Engineer: The target is a K Homology domain-containing protein from Aegilops tauschii subsp. strangulata, possibly one domain of it: VETVQPGTPVRSPANNDAQESHTIGVADEHIGAVVGRAGRNITEIIQQASGTRIKISDRGDFIPGTSDRKVTITGTSEAIQAAEAMIMQRVTASQER

The starting design is a 63-residue minibinder: SKREKLIKLTKIFMEVQKQVAREEGMSRRRARRFLIRNVVRIARNRLGIPPSEARRIIEEVEN

Computed backbone of the complex, before any changes:
Amino acid sequence: VETVQPGTPVRSPANNDAQESHTIGVADEHIGAVVGRAGRNITEIIQQASGTRIKISDRGDFIPGTSDRKVTITGTSEAIQAAEAMIMQRVTASQER
Amino acid sequence: SKREKLIKLTKIFMEVQKQVAREEGMSRRRARRFLIRNVVRIARNRLGIPPSEARRIIEEVEN
């Protein structure tokens, strides 16, 4: 048996159409920064992240043991990463005030 | 296509409008108005769709 070329197992990026969901926690006090006045920030995030769907849990619906709202991002893996980065950017800016 | 992208974006924004109204403490009618304005602006600036066409497409999605 010959030595097989070392290959990373093909990870299941089946295609660009695949929809995934990723949930992050965002402290309740920073959710306003993610949404922005009249939704400007969240609309920018959705547009720039290729139209990802972003769902924010209601007030009082926190990750157990925290005051973090659940922010669920649905889209392609690349779109989710982009949206998550933009969300965290706004959270970080809000923390520095 | 740019039309399909706008339709998809509009559907997502319709889902978001309730969240925006709740978070901003505004009526759902006012939140909808702002979100439509945001979508039209994005359509013009990012998709190259004229505002009148964008509004027409948005109305189609709502009906």

Where does it sit?

Analyst: All the structures, and every verdict on whether binding rises, falls or holds, are computed rather than measured. The binder's first helix lays Ile12 and Phe13 against target Ile46 and forms salt bridges from Arg22 and Glu23 to target Asp58 and Arg69. Its second helix meets Thr43 and Gln47 on a target helix. Binder Glu24 and Asn38 both hydrogen-bond to the backbone of Ala38, in a target loop. Each mutant is compared with the parent sequence, the best design so far.

Engineer: Would p.Asn38Leu with p.Arg41His be considered affinity-maturing?

Analyst: No, predicted affinity erodes. On the second helix, binder Asn38 bonds to the target loop and touches Thr43, while binder Arg41 sits near the like-charged target Arg40. Leucine's side chain cannot hydrogen-bond, which may outweigh any relief of repulsion, but the mutant has no reliable pose to confirm this.

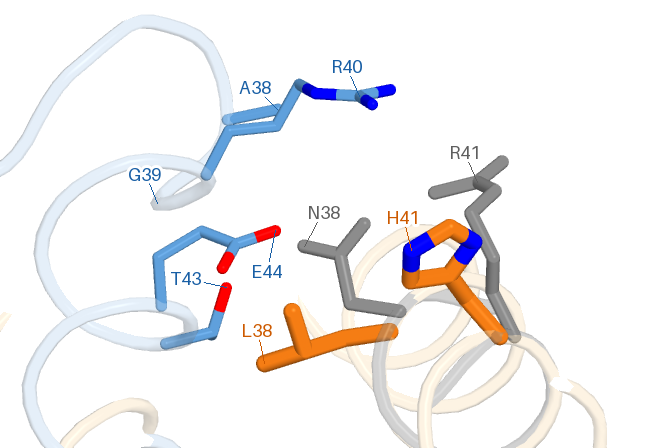
Replacements p.Asn38Leu and p.Arg41His on the parent's pose near target Ala38, Arg40 and Thr43, with old side chains gray, new ones orange and target residues blue. The close-ups each come from a single predicted structure, whose polar contacts are dashed; the description keeps to bonds found in a majority of the models.

Engineer: Would p.Phe13Leu likely compromise the binder's hold on the target?

Analyst: Unlikely; the hold is predicted to tighten, and this becomes the parent sequence. Phenylalanine on the first helix touches target Thr43 and Ile46, whereas leucine keeps only Thr43. The contacts alone don't explain the gain, though a smaller hydrophobic side chain may fit more easily against the target helix.

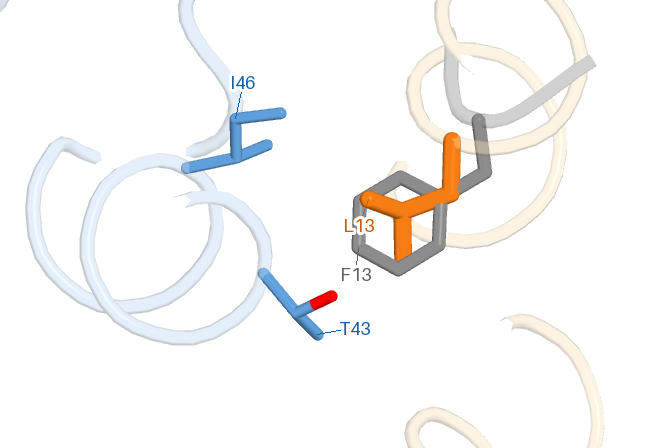
Replacement p.Phe13Leu beside target Thr43 and Ile46.

Engineer: Does p.Phe34Asn with p.Ile42Met favour binding or disfavour it?

Analyst: It strongly disfavours it in the prediction. On the binder's second helix, Phe34 rests on target Ala38, and Ile42 on target Thr43 and Gln47. A small polar residue and a flexible one may loosen both patches, but no dependable pose emerges, and the blame can't be divided.

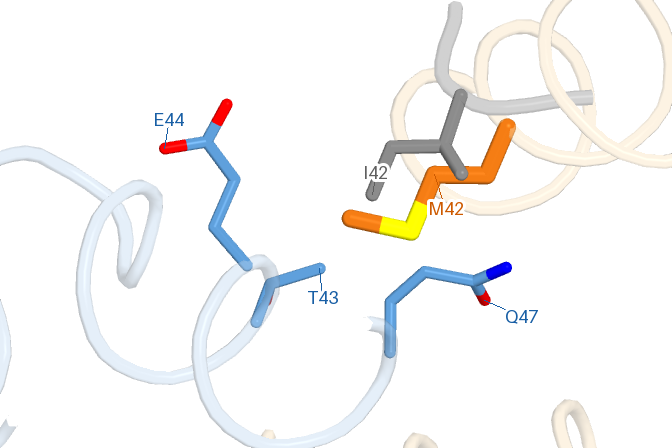
Replacement p.Ile42Met beside target Thr43, Glu44 and Gln47.

Engineer: Would p.Val20Arg with p.Asn38Gln mature affinity?

Analyst: No, computed affinity falls steeply. Binder Val20 lies against target Gly39, and binder Asn38 bonds to target Ala38 and Thr43. The mutant can't be placed with confidence. Both new side chains are longer, and arginine adds a charge, so they may crowd the target loop.

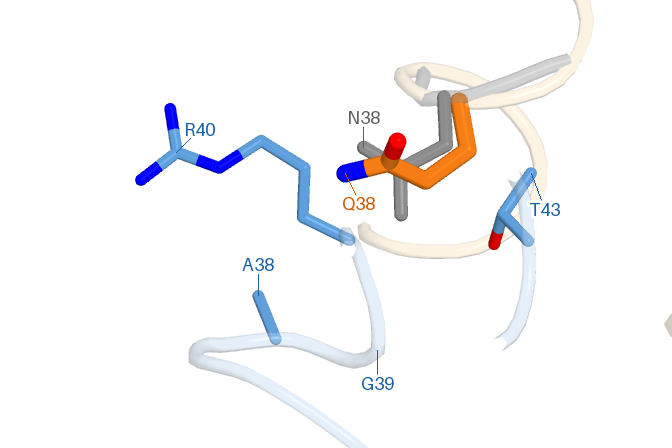
Replacement p.Asn38Gln on the parent's pose, near target Ala38, Gly39 and Thr43.

Engineer: Would p.Leu13Val, p.Glu15Ala and p.Glu23Asn together compromise the hold?

Analyst: Yes, severely, by the prediction. All are on the first helix. Binder Leu13 touches target Thr43 and Glu15 grazes target Arg53, while Glu23 lies on target Ile31 and Val35 and pairs with Arg59 and Arg69. Short, neutral asparagine can't form those salt bridges, a plausible cause, though nothing isolates it and the mutant's pose is uncertain.

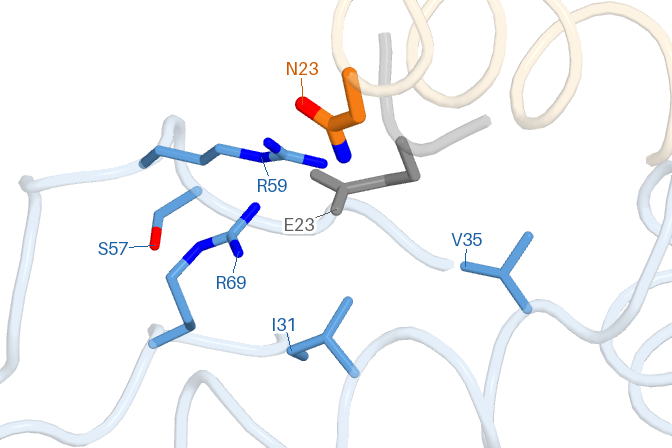
Replacement p.Glu23Asn on the parent's pose, near target Ile31, Val35, Arg59 and Arg69.

Engineer: Is binding favoured or disfavoured by p.Arg22Met with p.Asn38Asp?

Analyst: Neither, it seems: predicted binding is about level, and the parent sequence stays. Binder Met22 gives up the salt bridge to target Asp58 but touches Arg59 and bonds to it through the backbone. Binder Asp38 loses asparagine's hydrogen bonds. Elsewhere, binder Met26 gains target Ala38 and binder Ile42 leaves target Thr43. Gains may offset losses, so neither original residue looks indispensable.

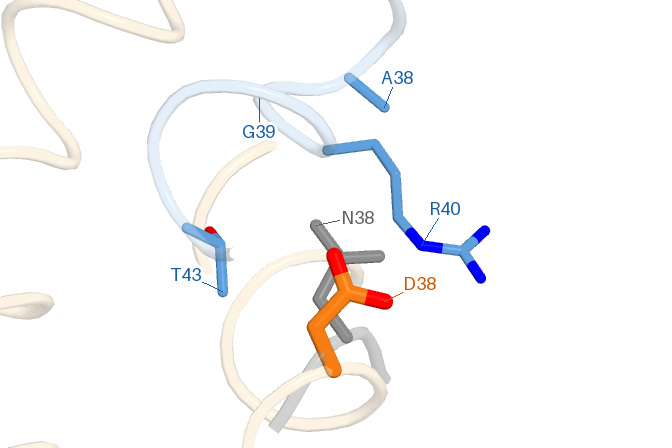
Replacement p.Asn38Asp beside target Ala38, Arg40 and Thr43.

Engineer: Would p.Gln19Ile with p.Leu35Tyr count as affinity-maturing?

Analyst: No, modelled affinity declines. Binder Gln19 hydrogen-bonds to the backbone of Ile56 in a target strand, and isoleucine can only rest against it. Tyr35 on the second helix loses leucine's faint contacts, and binder Leu9 leaves target Gln47. Depriving the strand of a polar partner may contribute.

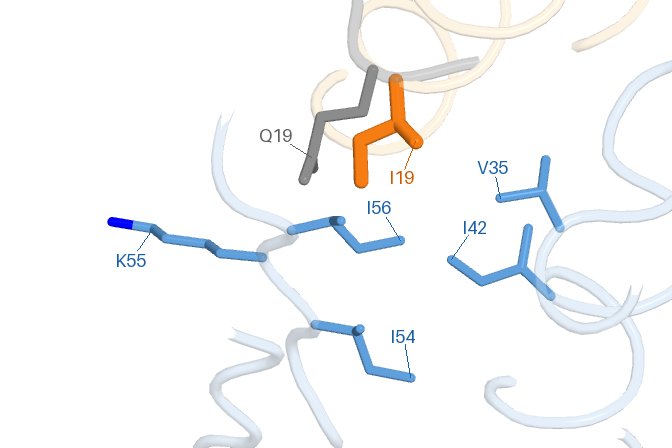
Replacement p.Gln19Ile beside target Ile54, Lys55 and Ile56.

Engineer: Would p.Phe34Asp with p.Arg46Lys likely weaken the hold?

Analyst: Yes, a weaker hold is expected. Binder Asp34 still touches target Ala38, but offers its methyl group a charge in place of a hydrophobic ring. Binder Lys46 stays against target Gln47 yet loses arginine's salt bridge to Glu44, perhaps through shorter reach. Either could matter.

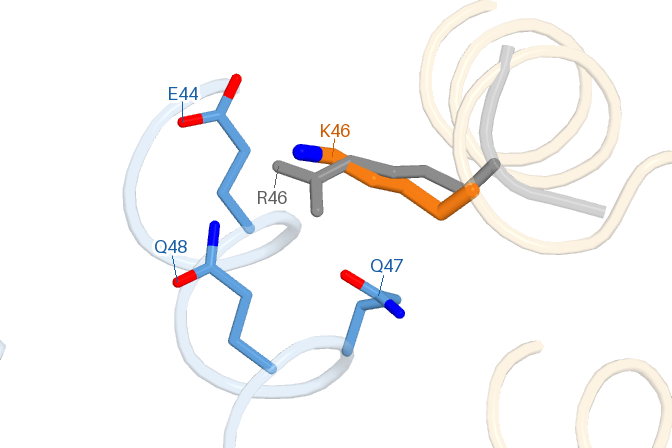
Replacement p.Arg46Lys beside target Glu44, Gln47 and Gln48.

Engineer: Does p.Glu24Gly favour binding or disfavour it?

Analyst: It heavily disfavours predicted binding. Binder Glu24 hydrogen-bonds to the backbone of target Ala38, and with glycine there is no trustworthy pose. Glycine removes the bonding side chain and tends to destabilise helices, so the first helix may lose both an anchor and some rigidity.

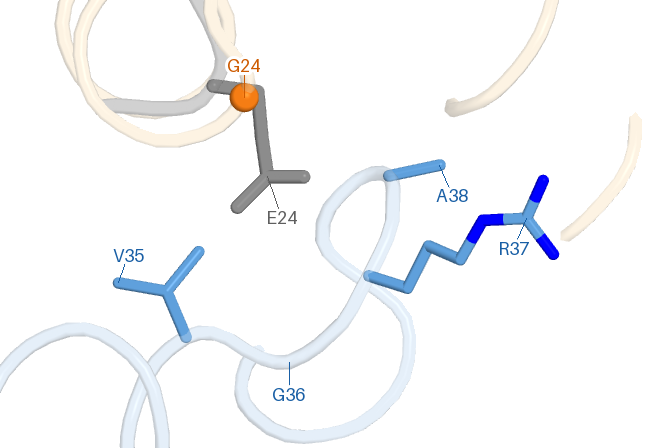
Replacement p.Glu24Gly beside target Val35, Gly36, Arg37 and Ala38.

Engineer: Would p.Leu47Tyr with p.Ile58Ala be an affinity-maturing change?

Analyst: Yes, predicted affinity matures, and both enter the parent sequence. Binder Leu47 has no stable contact, whereas tyrosine, with its longer reach and hydroxyl, hydrogen-bonds to target Gln47. Position 58, on the third helix, stays off the target. Binder Asn38 also gains a bond to target Gly39, while binder Val20 leaves that glycine and Glu23 loses its backbone bond to target Arg59. Tyrosine's bond may help, but its effect isn't isolated.

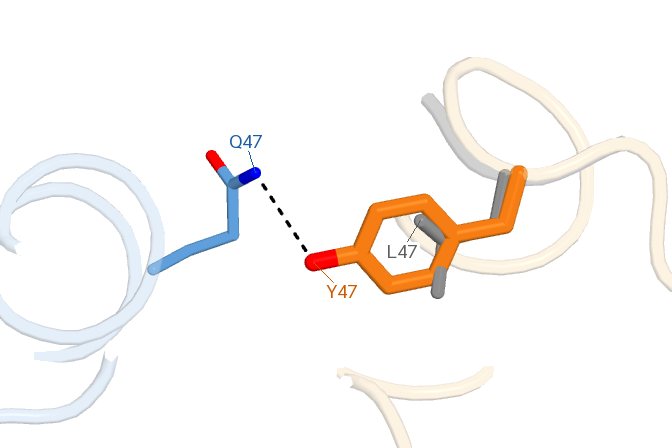
Replacement p.Leu47Tyr beside target Gln47.

Engineer: Would p.Leu9Asp, p.Ile12Trp and p.Glu24Ser compromise the hold?

Analyst: Yes, the computed hold suffers badly. Binder Leu9 and Ile12 both cover target Ile46, and binder Glu24 holds the target loop. No convincing pose remains. A charge on a hydrophobic patch, an oversized ring and a shortened hydrogen-bonding side chain are all possible causes.

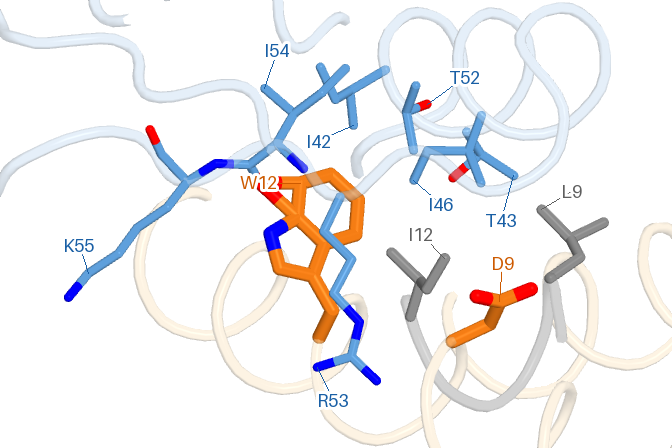
Replacements p.Ile12Trp and p.Leu9Asp near target Thr43, Ile46, Thr52 and Arg53.

Engineer: Do p.Val16Met, p.Arg22Ser and p.Phe34Gln favour binding or disfavour it?

Analyst: They greatly disfavour it in the model. In the parent sequence, Val16 grazes target Ile42 and Ile54, Arg22 pairs with target Asp58, and Phe34 covers target Ala38. The mutant docks differently: Met16 meets target Ile45 and Met86, Gln34 bonds to target Glu96, and Ser22 has no lasting partner. These contacts probably reflect loss of the original fit.

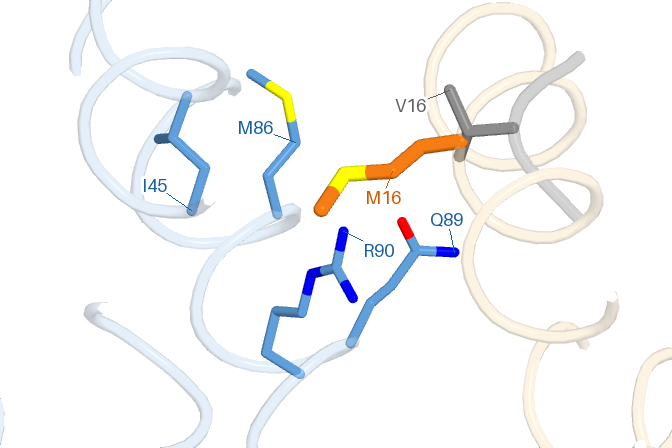
Replacement p.Val16Met, with the parent laid onto the mutant's pose, near target Ile45, Met86, Gln89 and Arg90.

Engineer: Would p.Ile12Pro with p.Lys18Pro mature affinity?

Analyst: Yes, computed affinity improves, and both are carried forward. Binder Pro12 keeps isoleucine's contacts with target Ile46, Gly51 and Arg53, dropping Thr52, while position 18 has no steady contact before or after. Binder Lys8, Leu13 and Val16 gain target Ser50, Ile46 and Ile42, respectively. Proline usually disrupts helices, so this is surprising. The first helix may settle closer to the target, but neither proline can be credited alone.

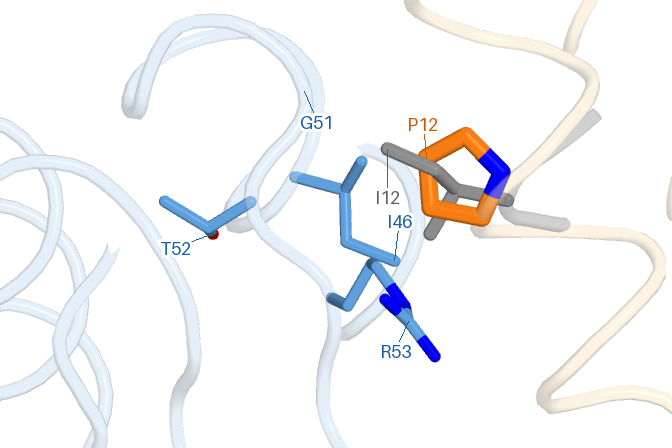
Replacement p.Ile12Pro beside target Ile46, Gly51, Thr52 and Arg53.

Engineer: Would p.Glu24Gln, p.Ile42Glu and p.Arg46Lys likely loosen the hold?

Analyst: Yes, it is predicted to loosen. Binder Gln24 keeps the bond to target Ala38 and adds one to Gly36. However, binder Glu42 brings a negative charge near target Glu44 just as Lys46 loses the salt bridge there, which suggests a charge mismatch. Binder Tyr47 also loses its bond to target Gln47, and binder Glu15 its salt bridge to target Arg53.

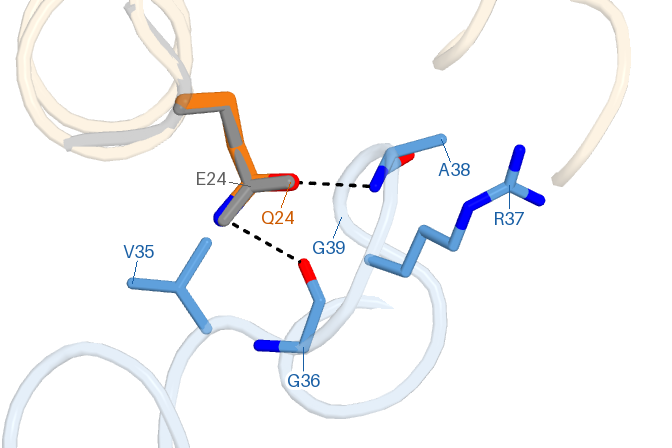
Replacement p.Glu24Gln beside target Val35, Gly36, Arg37 and Ala38.

Engineer: Does p.Lys5Glu with p.Phe34Asp favour binding or disfavour it?

Analyst: It disfavours modelled binding. Position 5, early in the first helix, has no steady contact either way. Binder Asp34 still meets target Ala38, but binder Lys8, Leu13 and Glu24 slip off target Ser50, Ile46 and Arg37. Aspartate again seems a poor substitute for the ring, though it again comes with another replacement.

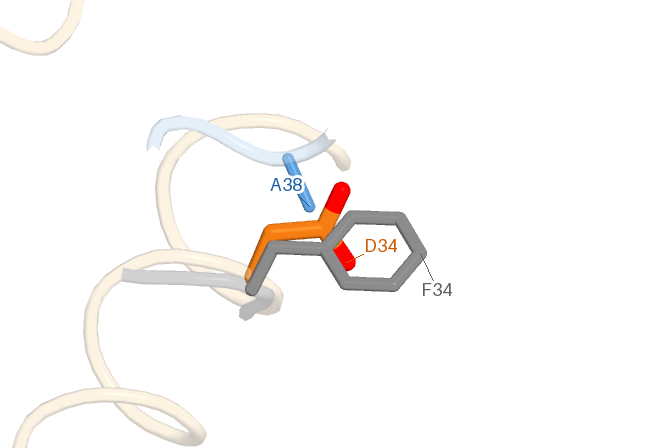
Replacement p.Phe34Asp beside target Ala38.

Engineer: Would p.Val16Ile, p.Arg37Asn and p.Ser52Ala be considered affinity-maturing?

Analyst: Yes, predicted affinity rises, and all three join the parent sequence. Binder Val16 touches only target Ile42, while isoleucine also reaches Ile54 and Ile56. Binder positions 37 and 52, on the second and third helices, stay off the target, and binder Glu24 loses its contact with target Arg37. One extra carbon plausibly fills the hydrophobic space between target helix and strand, although the other replacements may contribute.

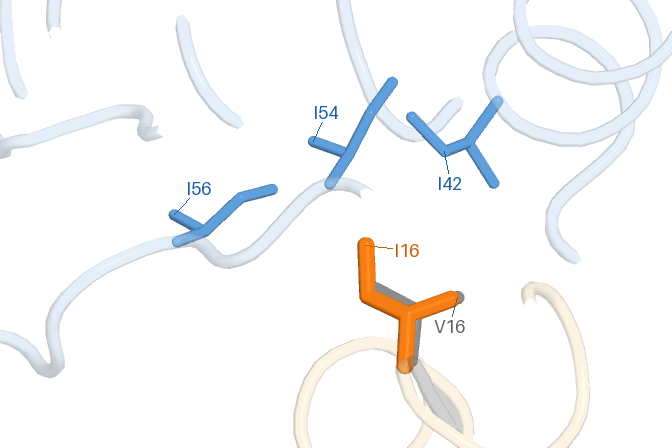
Replacement p.Val16Ile beside target Ile42, Ile54 and Ile56.

Engineer: Would p.Leu9Asn, p.Ile42Ser and p.Arg46Tyr compromise the hold?

Analyst: Yes, a much weaker hold is expected. Binder Asn9 leaves target Ile46 and bonds to the backbone of Gln47 and Gly51. Binder Ser42 swaps packing for a hydrogen bond to target Gln47, which loses its bond to binder Tyr47. Binder Tyr46 trades the salt bridge with target Glu44 for a hydrogen bond. New polar bonds must compete with water, and apparently don't repay the lost hydrophobic contact and charge pairing.

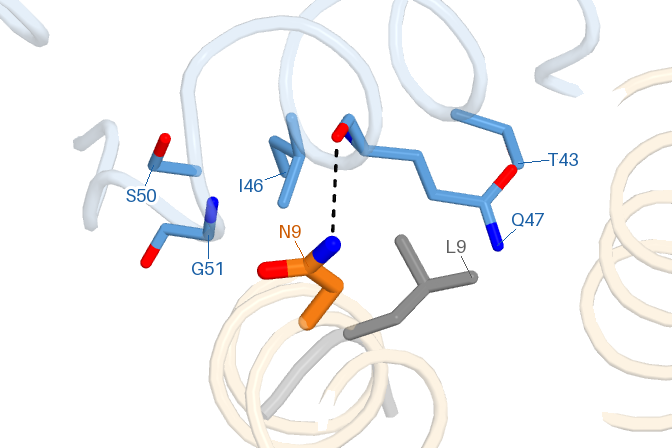
Replacement p.Leu9Asn beside target Ile46, Gln47, Ser50 and Gly51.

Engineer: Is binding favoured or disfavoured by p.Pro12Met with p.Gln19Met?

Analyst: Disfavoured, according to the prediction. Binder Met12 keeps target Ile46 but exchanges Gly51 and Arg53 for Thr52. Binder Met19 rests on target Val35 and Ile56, where glutamine only skims the strand. Meanwhile binder Leu13 loses target Ile46, and binder Ile16 loses target Ile54 and Ile56. The methionines may prop their neighbours away from the surface.

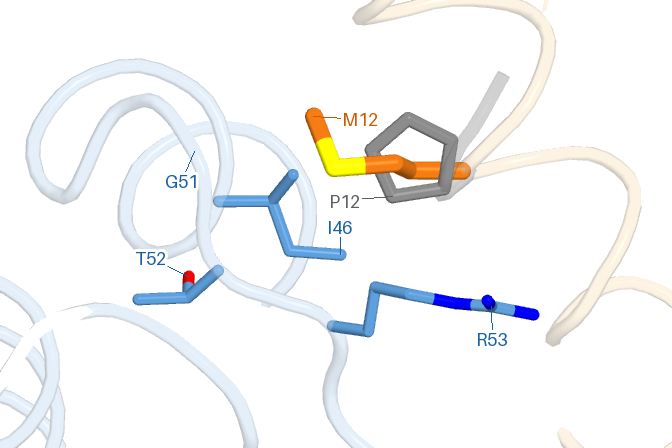
Replacement p.Pro12Met beside target Ile46, Gly51, Thr52 and Arg53.

Engineer: Which design is best overall?

Analyst: The one carrying p.Ile12Pro, p.Phe13Leu, p.Val16Ile, p.Lys18Pro, p.Arg37Asn, p.Leu47Tyr, p.Ser52Ala and p.Ile58Ala. It is predicted to bind far better than the start, with a confidently modelled interface: SKREKLIKLTKPLMEIQPQVAREEGMSRRRARRFLINNVVRIARNRYGIPPAEARRIAEEVEN

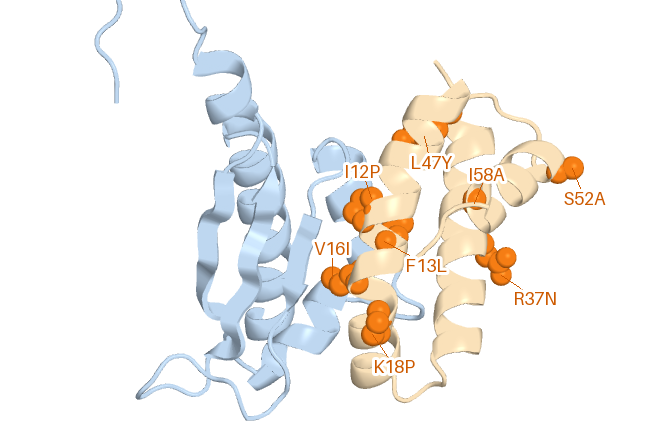
The whole final complex, with the target pale blue, the binder pale orange and side chains that differ from the start as orange spheres.

Engineer: What does this target want from a binder?

Analyst: The predictions favour compact hydrophobic side chains along the first helix: Leu9, Pro12 and Leu13 around target Ile46, and Ile16 against target Ile42, Ile54 and Ile56. Among the gains, only Leu13 is established by a lone replacement.

Around the target loop, they favour a small hydrophobic residue at binder position 20, a ring at 34 and a long hydrogen-bonding side chain at 24. Binder Asn38 bonds there too, though aspartate is tolerated alongside Met22. The favoured charges are complementary: binder Glu15 with target Arg53, Glu23 with target Arg59 and Arg69, Arg46 with target Glu44 and, less critically, Arg22 with target Asp58. Binder Ile42 and Tyr47 give target Gln47 packing and a hydrogen bond.

The predictions argue most directly against glycine at binder position 24. From combined replacements, they also caution against polar residues at 9, 34 and 42, long or bulky ones at 12, 16 and 20, and giving up Glu23 or Arg46.